# A nanobody against an ErfK/YbiS/YcfS/YnhG family protein

The site on this Catenulispora protein poses a mixed chemical problem. Its strands present nonpolar side chains and exposed backbone, with acidic and basic residues close by. A binder must cover the greasy surface while finding partners for any polar groups it buries.

Target: MTGRVICIDMETRTLLWVVDGKPQYGMDVRFGDENNPTRKGKFDITLKMEHCISTIYHTSMPDAMFFSGGEAVHFSIDFATYGYAHHSHGCVNVRDRAAVAKLFADTKLGDGVVVY

Starting nanobody: QVQLQESGGGLVQAGSSLRLACAATGSISSFVLLGWYRQAPGKQRGMVAIIMRRGITDYADSVKGRFTISRDNAKNTVYLQMNSLKPEDTATYYCHAANLPRGGGVYPVTDYWGQGTQVTVSS

Computed backbone of the complex, before any changes:
């Protein structure tokens, strides 16, 4: 990881923004369940949409950073409200609106995303 | 109040091996990331190797296949095994640890650095 990478740890349920091997900041995340698991692997940000609505689930996805098909890192009001009592449909949910906005501002298309 | 102390540097000939160690005054198991950086005179400090809490590692391209980072949580120590050393590996090597004190929003990262240990590789 010689550049810019979003590192997502599924065990600790944390996201780190890492630049040149140094973590810059982190935030809480949650994932999909066994029926809609969040994909592990190495990806890149392929699309960023500040105002996104899922056409499949009809849910708001503010500050969406897509990395794997329809999976994105985005703000979730459901996660902000219900915490870890609920799950995503595979996306990486952030529960703090300001945190995800900061990440959205700092990231670019092609930046790495590692889910592990 | 975490303090990091590097050791194992020195003057060696090209092709030699060295093992750097970085001892911490507290538990390293809680750090989100541990790493080694190096800085040669007139250059920017650059990443050499990192190891994340769950064992994921990454390396600078210039050291891949020659250097190995590892950790011993019981001894609160992170290591850098440096094989097939080259003169261009000459630098001050710094240990780095990052902590992520959790909150409700953006977690600020706290960085800790050692004072560095010199590695000099002669041809």
């Amino acid at each position: 990881m010689t550049g810019r990478v979003i590192c997502i740890d599924m065990e600790t349920r944390t996201l780190l923004w890492v630049v040149d091997g140094k973590p810059q900041y982190g935030m809480d995340v949650r994932f999909g369940d066994e029926n809609n698991p969040t994909r592990k692997g190495k990806f890149d940000i392929t699309l960023k949409m500040e105002h996104c609505i899922s056409t499949i689930y009809h849910t708001s996805m503010p500050d969406a950073m897509f990395f794997s098909g329809g999976e994105a890192v985005h703000f979730s009001i459901d996660f902000a409200t219900y915490g870890y009592a609920h799950h995503s449909h595979g996306c990486v949910n952030v529960r703090d609106r300001a945190a995800v906005a900061k990440l959205f501002a700092d990231t670019k298309l092609g930046d790495g995303v590692v889910v592990y | 109040q975490v303090q990091l102390q590097e050791s194992g540097g020195g003057l060696v000939q090209a092709g030699s091996s060295l093992r750097l160690a970085c001892a911490a005054t507290g538990s390293i198991s809680s750090f989100v990331l541990l790493g080694w950086y190096r800085q040669a005179p007139g250059k920017q400090r650059g990443m050499v190797a990192i190891i994340m809490r769950r064992g994921i590692t990454d390396y600078a391209d210039s050291v891949k296949g020659r250097f190995t980072i590892s950790r011993d949580n019981a001894k609160n120590t992170v290591y850098l095994q440096m094989n097939s050393l080259k003169p261009e590996d000459t630098a001050t090597y710094y240990c780095h640890a990052a902590n992520l004190p959790r909150g409700g929003g953006v977690y600020p990262v706290t960085d800790y650095w050692g004072q560095g240990t010199q590695v000099t590789v002669s041809s």

All structures and outcomes here are model predictions, and none comes from an experiment. Numbering is sequential along each chain, rather than by an antibody scheme. Each candidate is compared with the parent sequence, the best design so far, and every change is to the binder.

## I56V

With I56V in CDR2, the candidate is about as likely to bind as the parent sequence, by the model. Valine rests on target Tyr116 just as isoleucine does, so the extra carbon appears dispensable. The parent sequence stays.

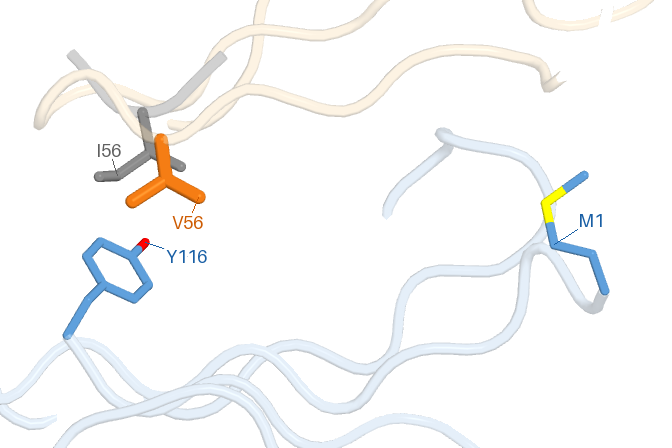
I56V near target Met1 and Tyr116, with the old side chain gray, the new one orange and target residues blue. Dashes in these pictures mark polar contacts in a single prediction; the text follows the consensus of the predictions, so the two can differ.

## Y107L

Y107L in CDR3 leaves expected binding essentially unchanged and is not kept. Leucine gives up tyrosine's hydrogen bonds and packing with target Asp28, but retains the backbone hydrogen bond to Gly26 and the packing on Gly26 and Met27. Those shared contacts may be the ones that matter.

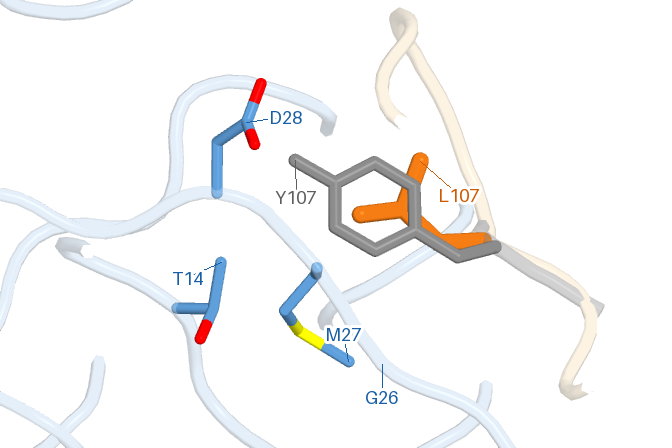
Y107L with target Thr14, Gly26, Met27 and Asp28.

## M52L/Y107L

Combining M52L in CDR2 with Y107L gives a candidate that is expected to be a much stronger binder. Leu52 covers target Cys7 and Tyr116, as methionine does, and binder Arg53 gains a salt bridge to target Asp9. Since Y107L alone is neutral, the gain points to Leu52 or to the pairing. Branched, less flexible leucine may settle more readily on this patch. Both changes enter the parent sequence.

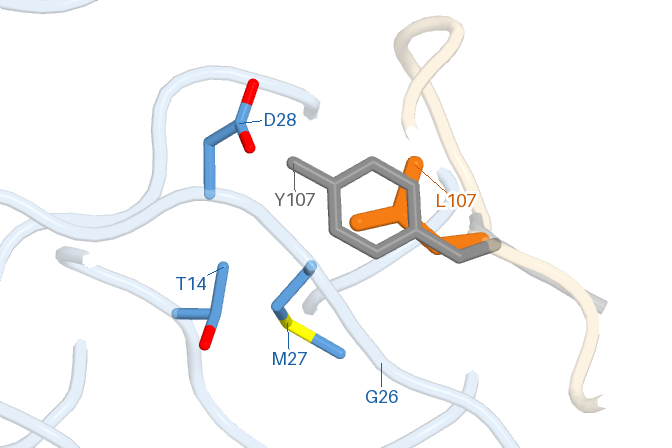
Y107L with target Thr14, Gly26, Met27 and Asp28.

## R54K

R54K in CDR2 makes binding more likely, by the model, and is carried forward. Lysine keeps the salt bridge to target Glu11 and the packing on Tyr116, but loses arginine's bonds to Asp9 and the Tyr116 backbone. Neighboring binder Arg53 now packs against Glu11. The smaller cation may share this acidic patch more comfortably, though the contacts alone do not explain the gain.

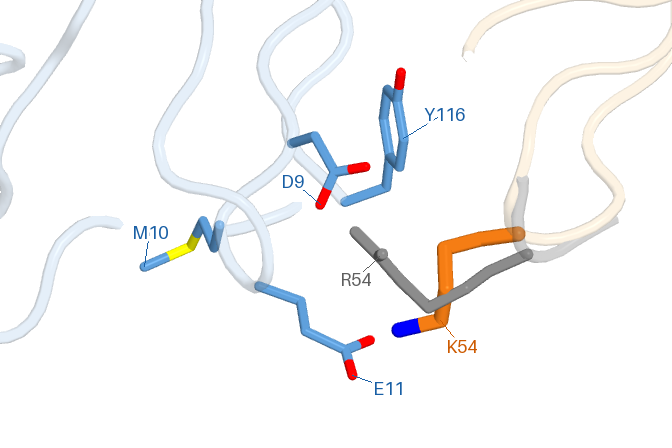
R54K with target Asp9, Met10, Glu11 and Tyr116.

## I56V/V106I

Expected binding holds steady with I56V/V106I, and the parent sequence stays. Val56 still meets target Tyr116, while Ile106 in CDR3 touches the same Tyr25, Ala99 and Lys102 as valine. Either branched side chain seems adequate at both positions.

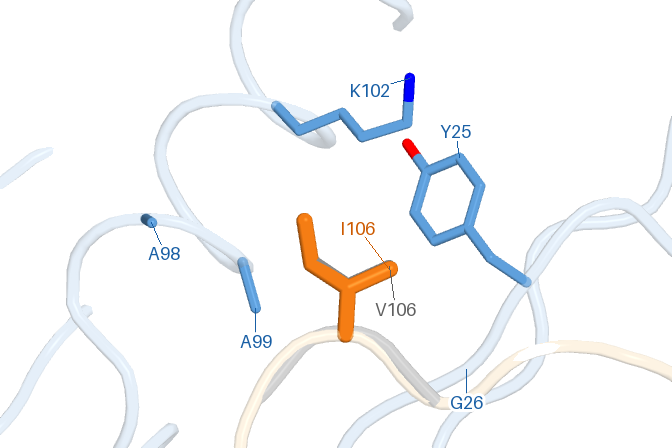
V106I with target Tyr25, Gly26, Ala98, Ala99 and Lys102.

## G105A/D111E

The CDR3 pair G105A/D111E is expected to be a weaker binder and is dropped. Glu111 preserves the salt bridge to target Lys22. Where glycine grazes target Gly26, Met27, Asp96 and Ala99, alanine presses on Asp96, and binder Val106 loses target Lys102. The loop may be displaced, but this candidate cannot separate the two changes.

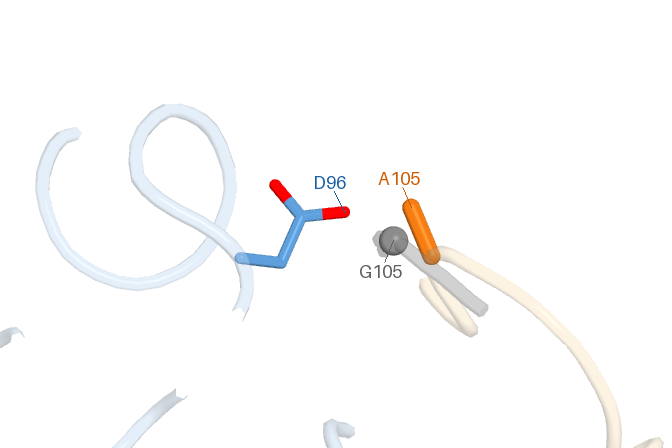
G105A beside target Asp96.

## L33F/D58E

L33F/D58E lowers the likelihood of binding, by the model, and is set aside. In CDR1, phenylalanine adds target Leu16 and Gly21 to leucine's contacts with Val18 and Pro23. However, binder Val32, Tyr37 and Ile50 each lose a contact, perhaps through crowding. In CDR2, Glu58 loses aspartate's hydrogen bond to the target Thr2 backbone. Either change could be responsible.

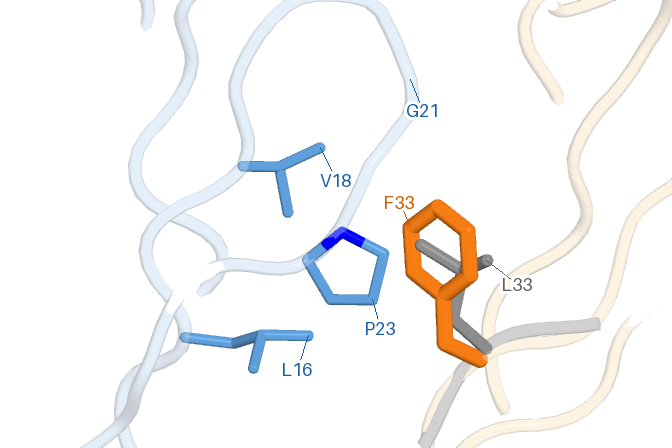
L33F with target Leu16, Val18, Gly21 and Pro23.

## N99R/V106I

For N99R/V106I in CDR3, the model finds binding about equally likely, so neither is kept. Binder position 99 has no lasting target contact as asparagine or arginine, and Ile106 matches valine's packing. Binder Arg102 lets go of target Thr12 and Thr14 without an evident net cost.

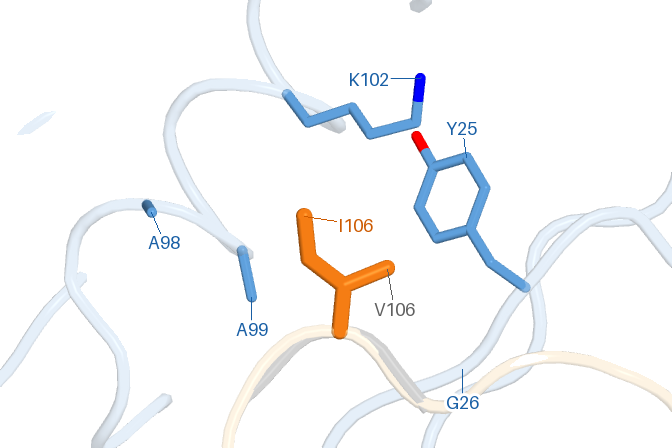
V106I with target Tyr25, Gly26, Ala98, Ala99 and Lys102.

## G105A

On its own, G105A is less likely to bind, by the model, and is dropped. Alanine only brushes target Gly26 and Asp96, losing glycine's faint contacts with Met27 and Ala99. Such small differences explain little. The loop may need glycine's backbone freedom, or the close approach that having no side chain allows.

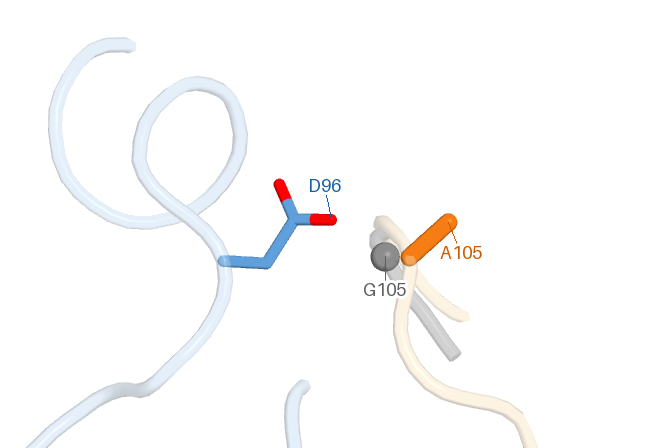
G105A beside target Asp96.

## L52M

Restoring methionine with L52M is expected to give a weaker binder, so Leu52 stays. Methionine reaches target Cys7 and Tyr116 but misses Met1, which leucine touches in the current parent sequence. Binder Met47, Ile50 and His96 also lose contacts. This reversal isolates a contribution from Leu52, plausibly through a fit that helps seat the surrounding residues.

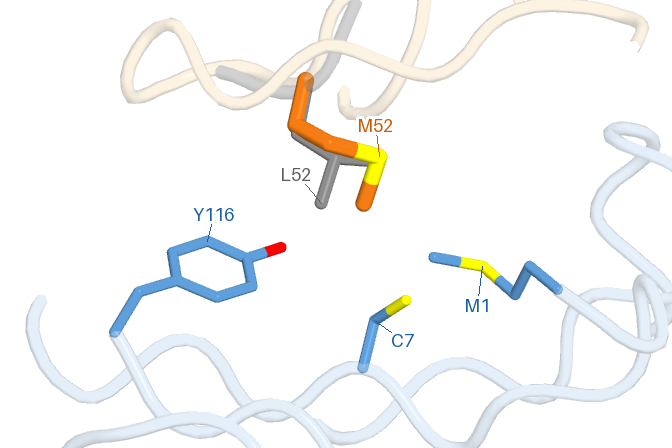
L52M with target Met1, Cys7 and Tyr116.

## Y59R

Y59R in CDR2 makes no appreciable difference to expected binding and is not adopted. Tyrosine only skims target Thr2, and arginine finds no stable partner, suggesting that this position is peripheral.

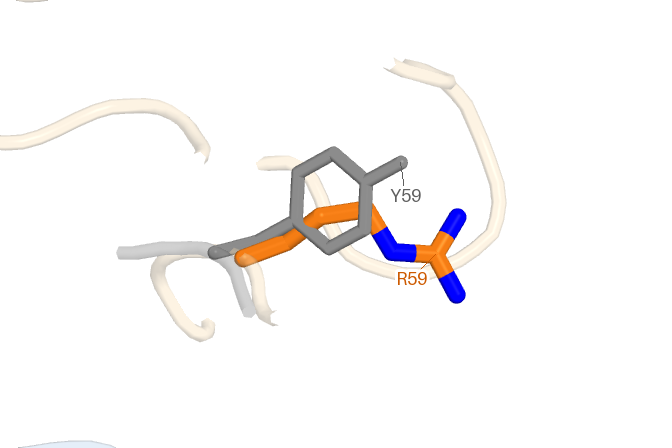
Y59R, with no target residue close enough to be drawn.

## D58S

The D58S candidate is expected to bind about as well as the parent sequence, which is retained. Serine reproduces aspartate's hydrogen bonds to the backbone of target Met1 and Thr2, along with the packing on Met1. A small polar group seems sufficient here, even without a charge.

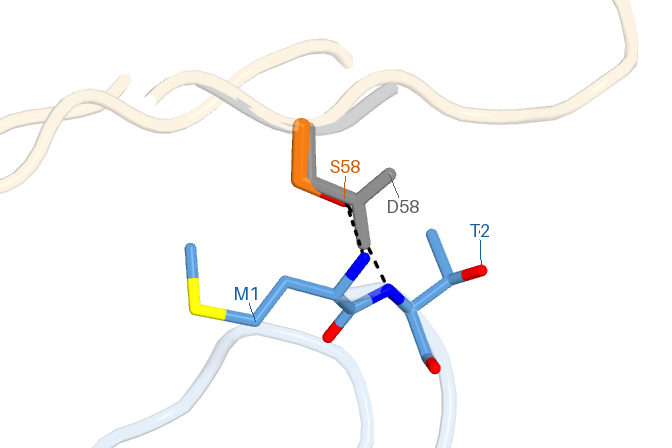
D58S with target Met1 and Thr2.

## R102K/L107V

With R102K/L107V in CDR3, binding becomes far less likely, by the model, and the pair is discarded. Arg102, although near target Arg95, bonds to the Thr12 backbone, lies against Thr14 and forms a salt bridge with Asp28. Lysine holds none of these. Val107 keeps the backbone bond to target Gly26 but no longer packs on Gly26 or Met27, and binder Leu100 loses target Leu16. Both replacements have less reach, and either or both may loosen the loop.

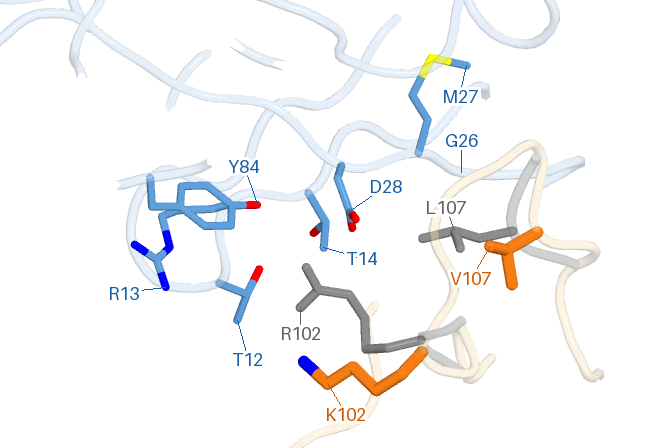
R102K and L107V with target Thr12, Thr14, Gly26, Met27 and Asp28.

## A98V

A98V in CDR3 is expected to weaken binding and is not kept. Valine packs against target Pro23, which alanine only grazes, while binder His96 loses its own contact with that proline. The added bulk may hold the neighboring surface away.

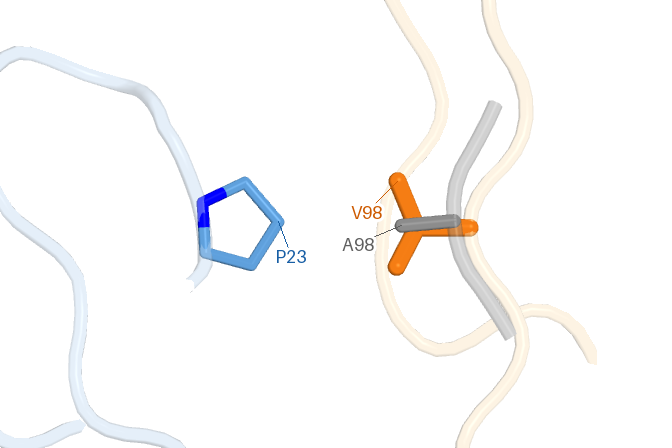
A98V beside target Pro23.

## V32A/D58T

V32A/D58T yields a candidate less likely to bind, by the model, so the parent sequence stands. In CDR1, Ala32 retains little of valine's packing on target Leu16. Thr58 still touches target Met1 but, unlike aspartate or serine, makes no hydrogen bonds to the Met1 and Thr2 backbone. Binder Leu33, Tyr37 and Met47 lose contacts too. The cost cannot be assigned to one change.

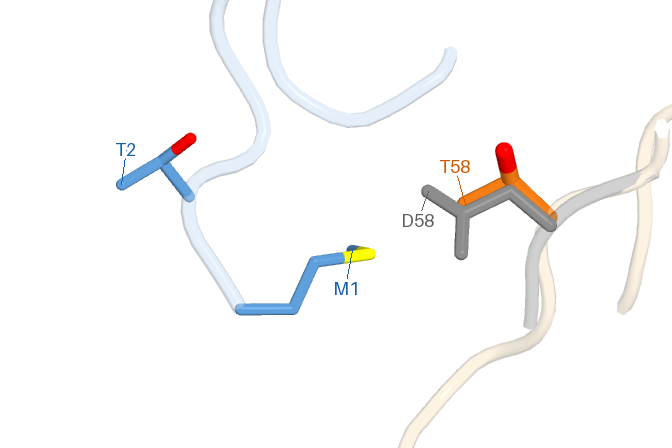
D58T with target Met1 and Thr2.

## I50L

Expected binding stays level with I50L in CDR2, and the change is not carried forward. Leucine keeps isoleucine's contact with target Gly21 and loses the one with Met1, which therefore seems optional from this position.

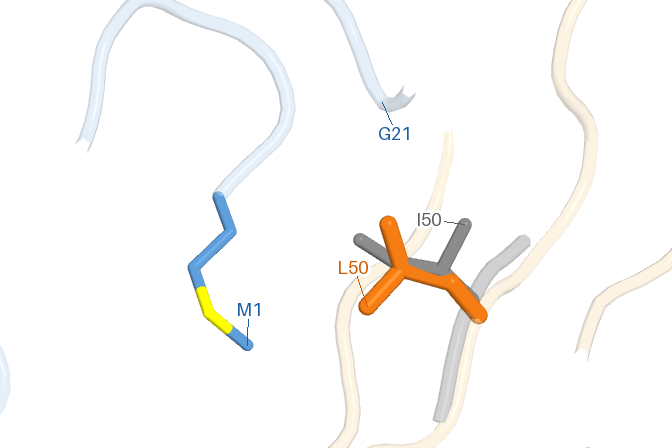
I50L with target Met1 and Gly21.

## L100F

The L100F candidate, changed in CDR3, is expected to be a much weaker binder and is discarded. Both side chains pack on target Thr14, Leu16 and Gly26, so the contacts do not account for the drop. One possibility is that a broad, rigid ring fits poorly in a space suited to leucine.

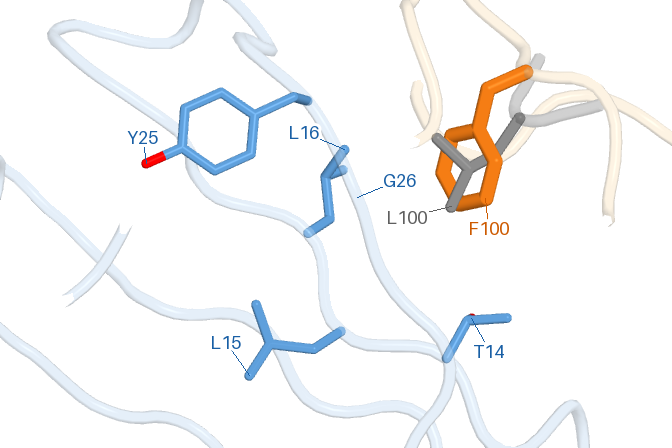
L100F with target Thr14, Leu15, Leu16, Tyr25 and Gly26.

## G105D/D111N

By the model, G105D/D111N is less likely to bind, and the parent sequence stays. Asp105 brings a negative charge up against target Asp96, while neutral Asn111 gives up the salt bridge to target Lys22. Both are plausible penalties. Since uncharged alanine also fares worse at position 105, losing glycine may itself contribute.

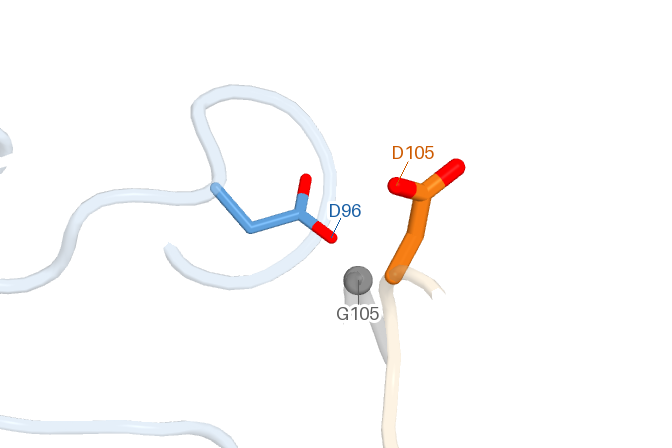
G105D beside target Asp96.

## The resulting design

The best design carries M52L/R54K/Y107L. It is expected to be a much stronger binder than the starting nanobody, and its interface is predicted with confidence.

Final nanobody: QVQLQESGGGLVQAGSSLRLACAATGSISSFVLLGWYRQAPGKQRGMVAIILRKGITDYADSVKGRFTISRDNAKNTVYLQMNSLKPEDTATYYCHAANLPRGGGVLPVTDYWGQGTQVTVSS

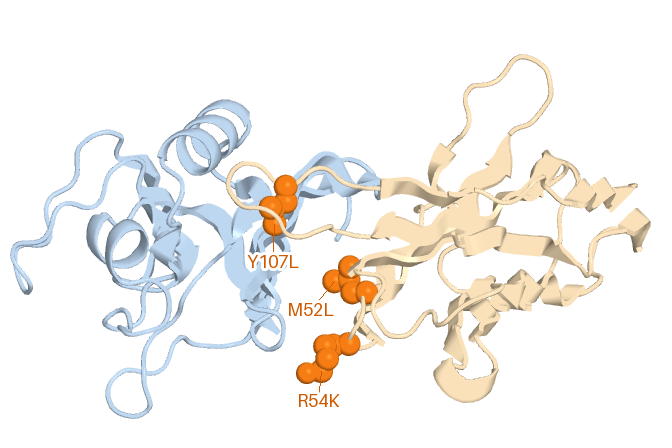
The final complex, with the target pale blue, the binder pale orange and side chains that differ from the start as orange spheres.

## What the predictions favor

The predictions favor closely fitted aliphatic side chains over the target's strands. Binder Leu52 covers target Met1, Cys7 and Tyr116, and binder Leu100 covers Thr14, Leu16 and Gly26. Binder Val32, Leu33 and Val109 extend this surface over target Leu16, Val18 and Pro23 to Tyr25. Binder position 107 pairs with the target Gly26 backbone and accepts leucine or tyrosine, both long enough to reach Met27.

Around this core, binder Arg53 and Lys54 complement the acidic patch at target Asp9 and Glu11, with lysine preferred to arginine at 54. Binder position 58 suits aspartate or serine, which bond to the target's N-terminal backbone. Binder Arg102 and Asp111 pair with target Asp28 and Lys22 and seem worth keeping, though neither is tested alone.

Binder positions 50, 56 and 106 tolerate similar aliphatic residues, and 59 and 99 tolerate arginine. The changes to avoid are methionine at 52, extra bulk at Ala98 or Gly105, phenylalanine at 100, and shortening 102 and 107 together.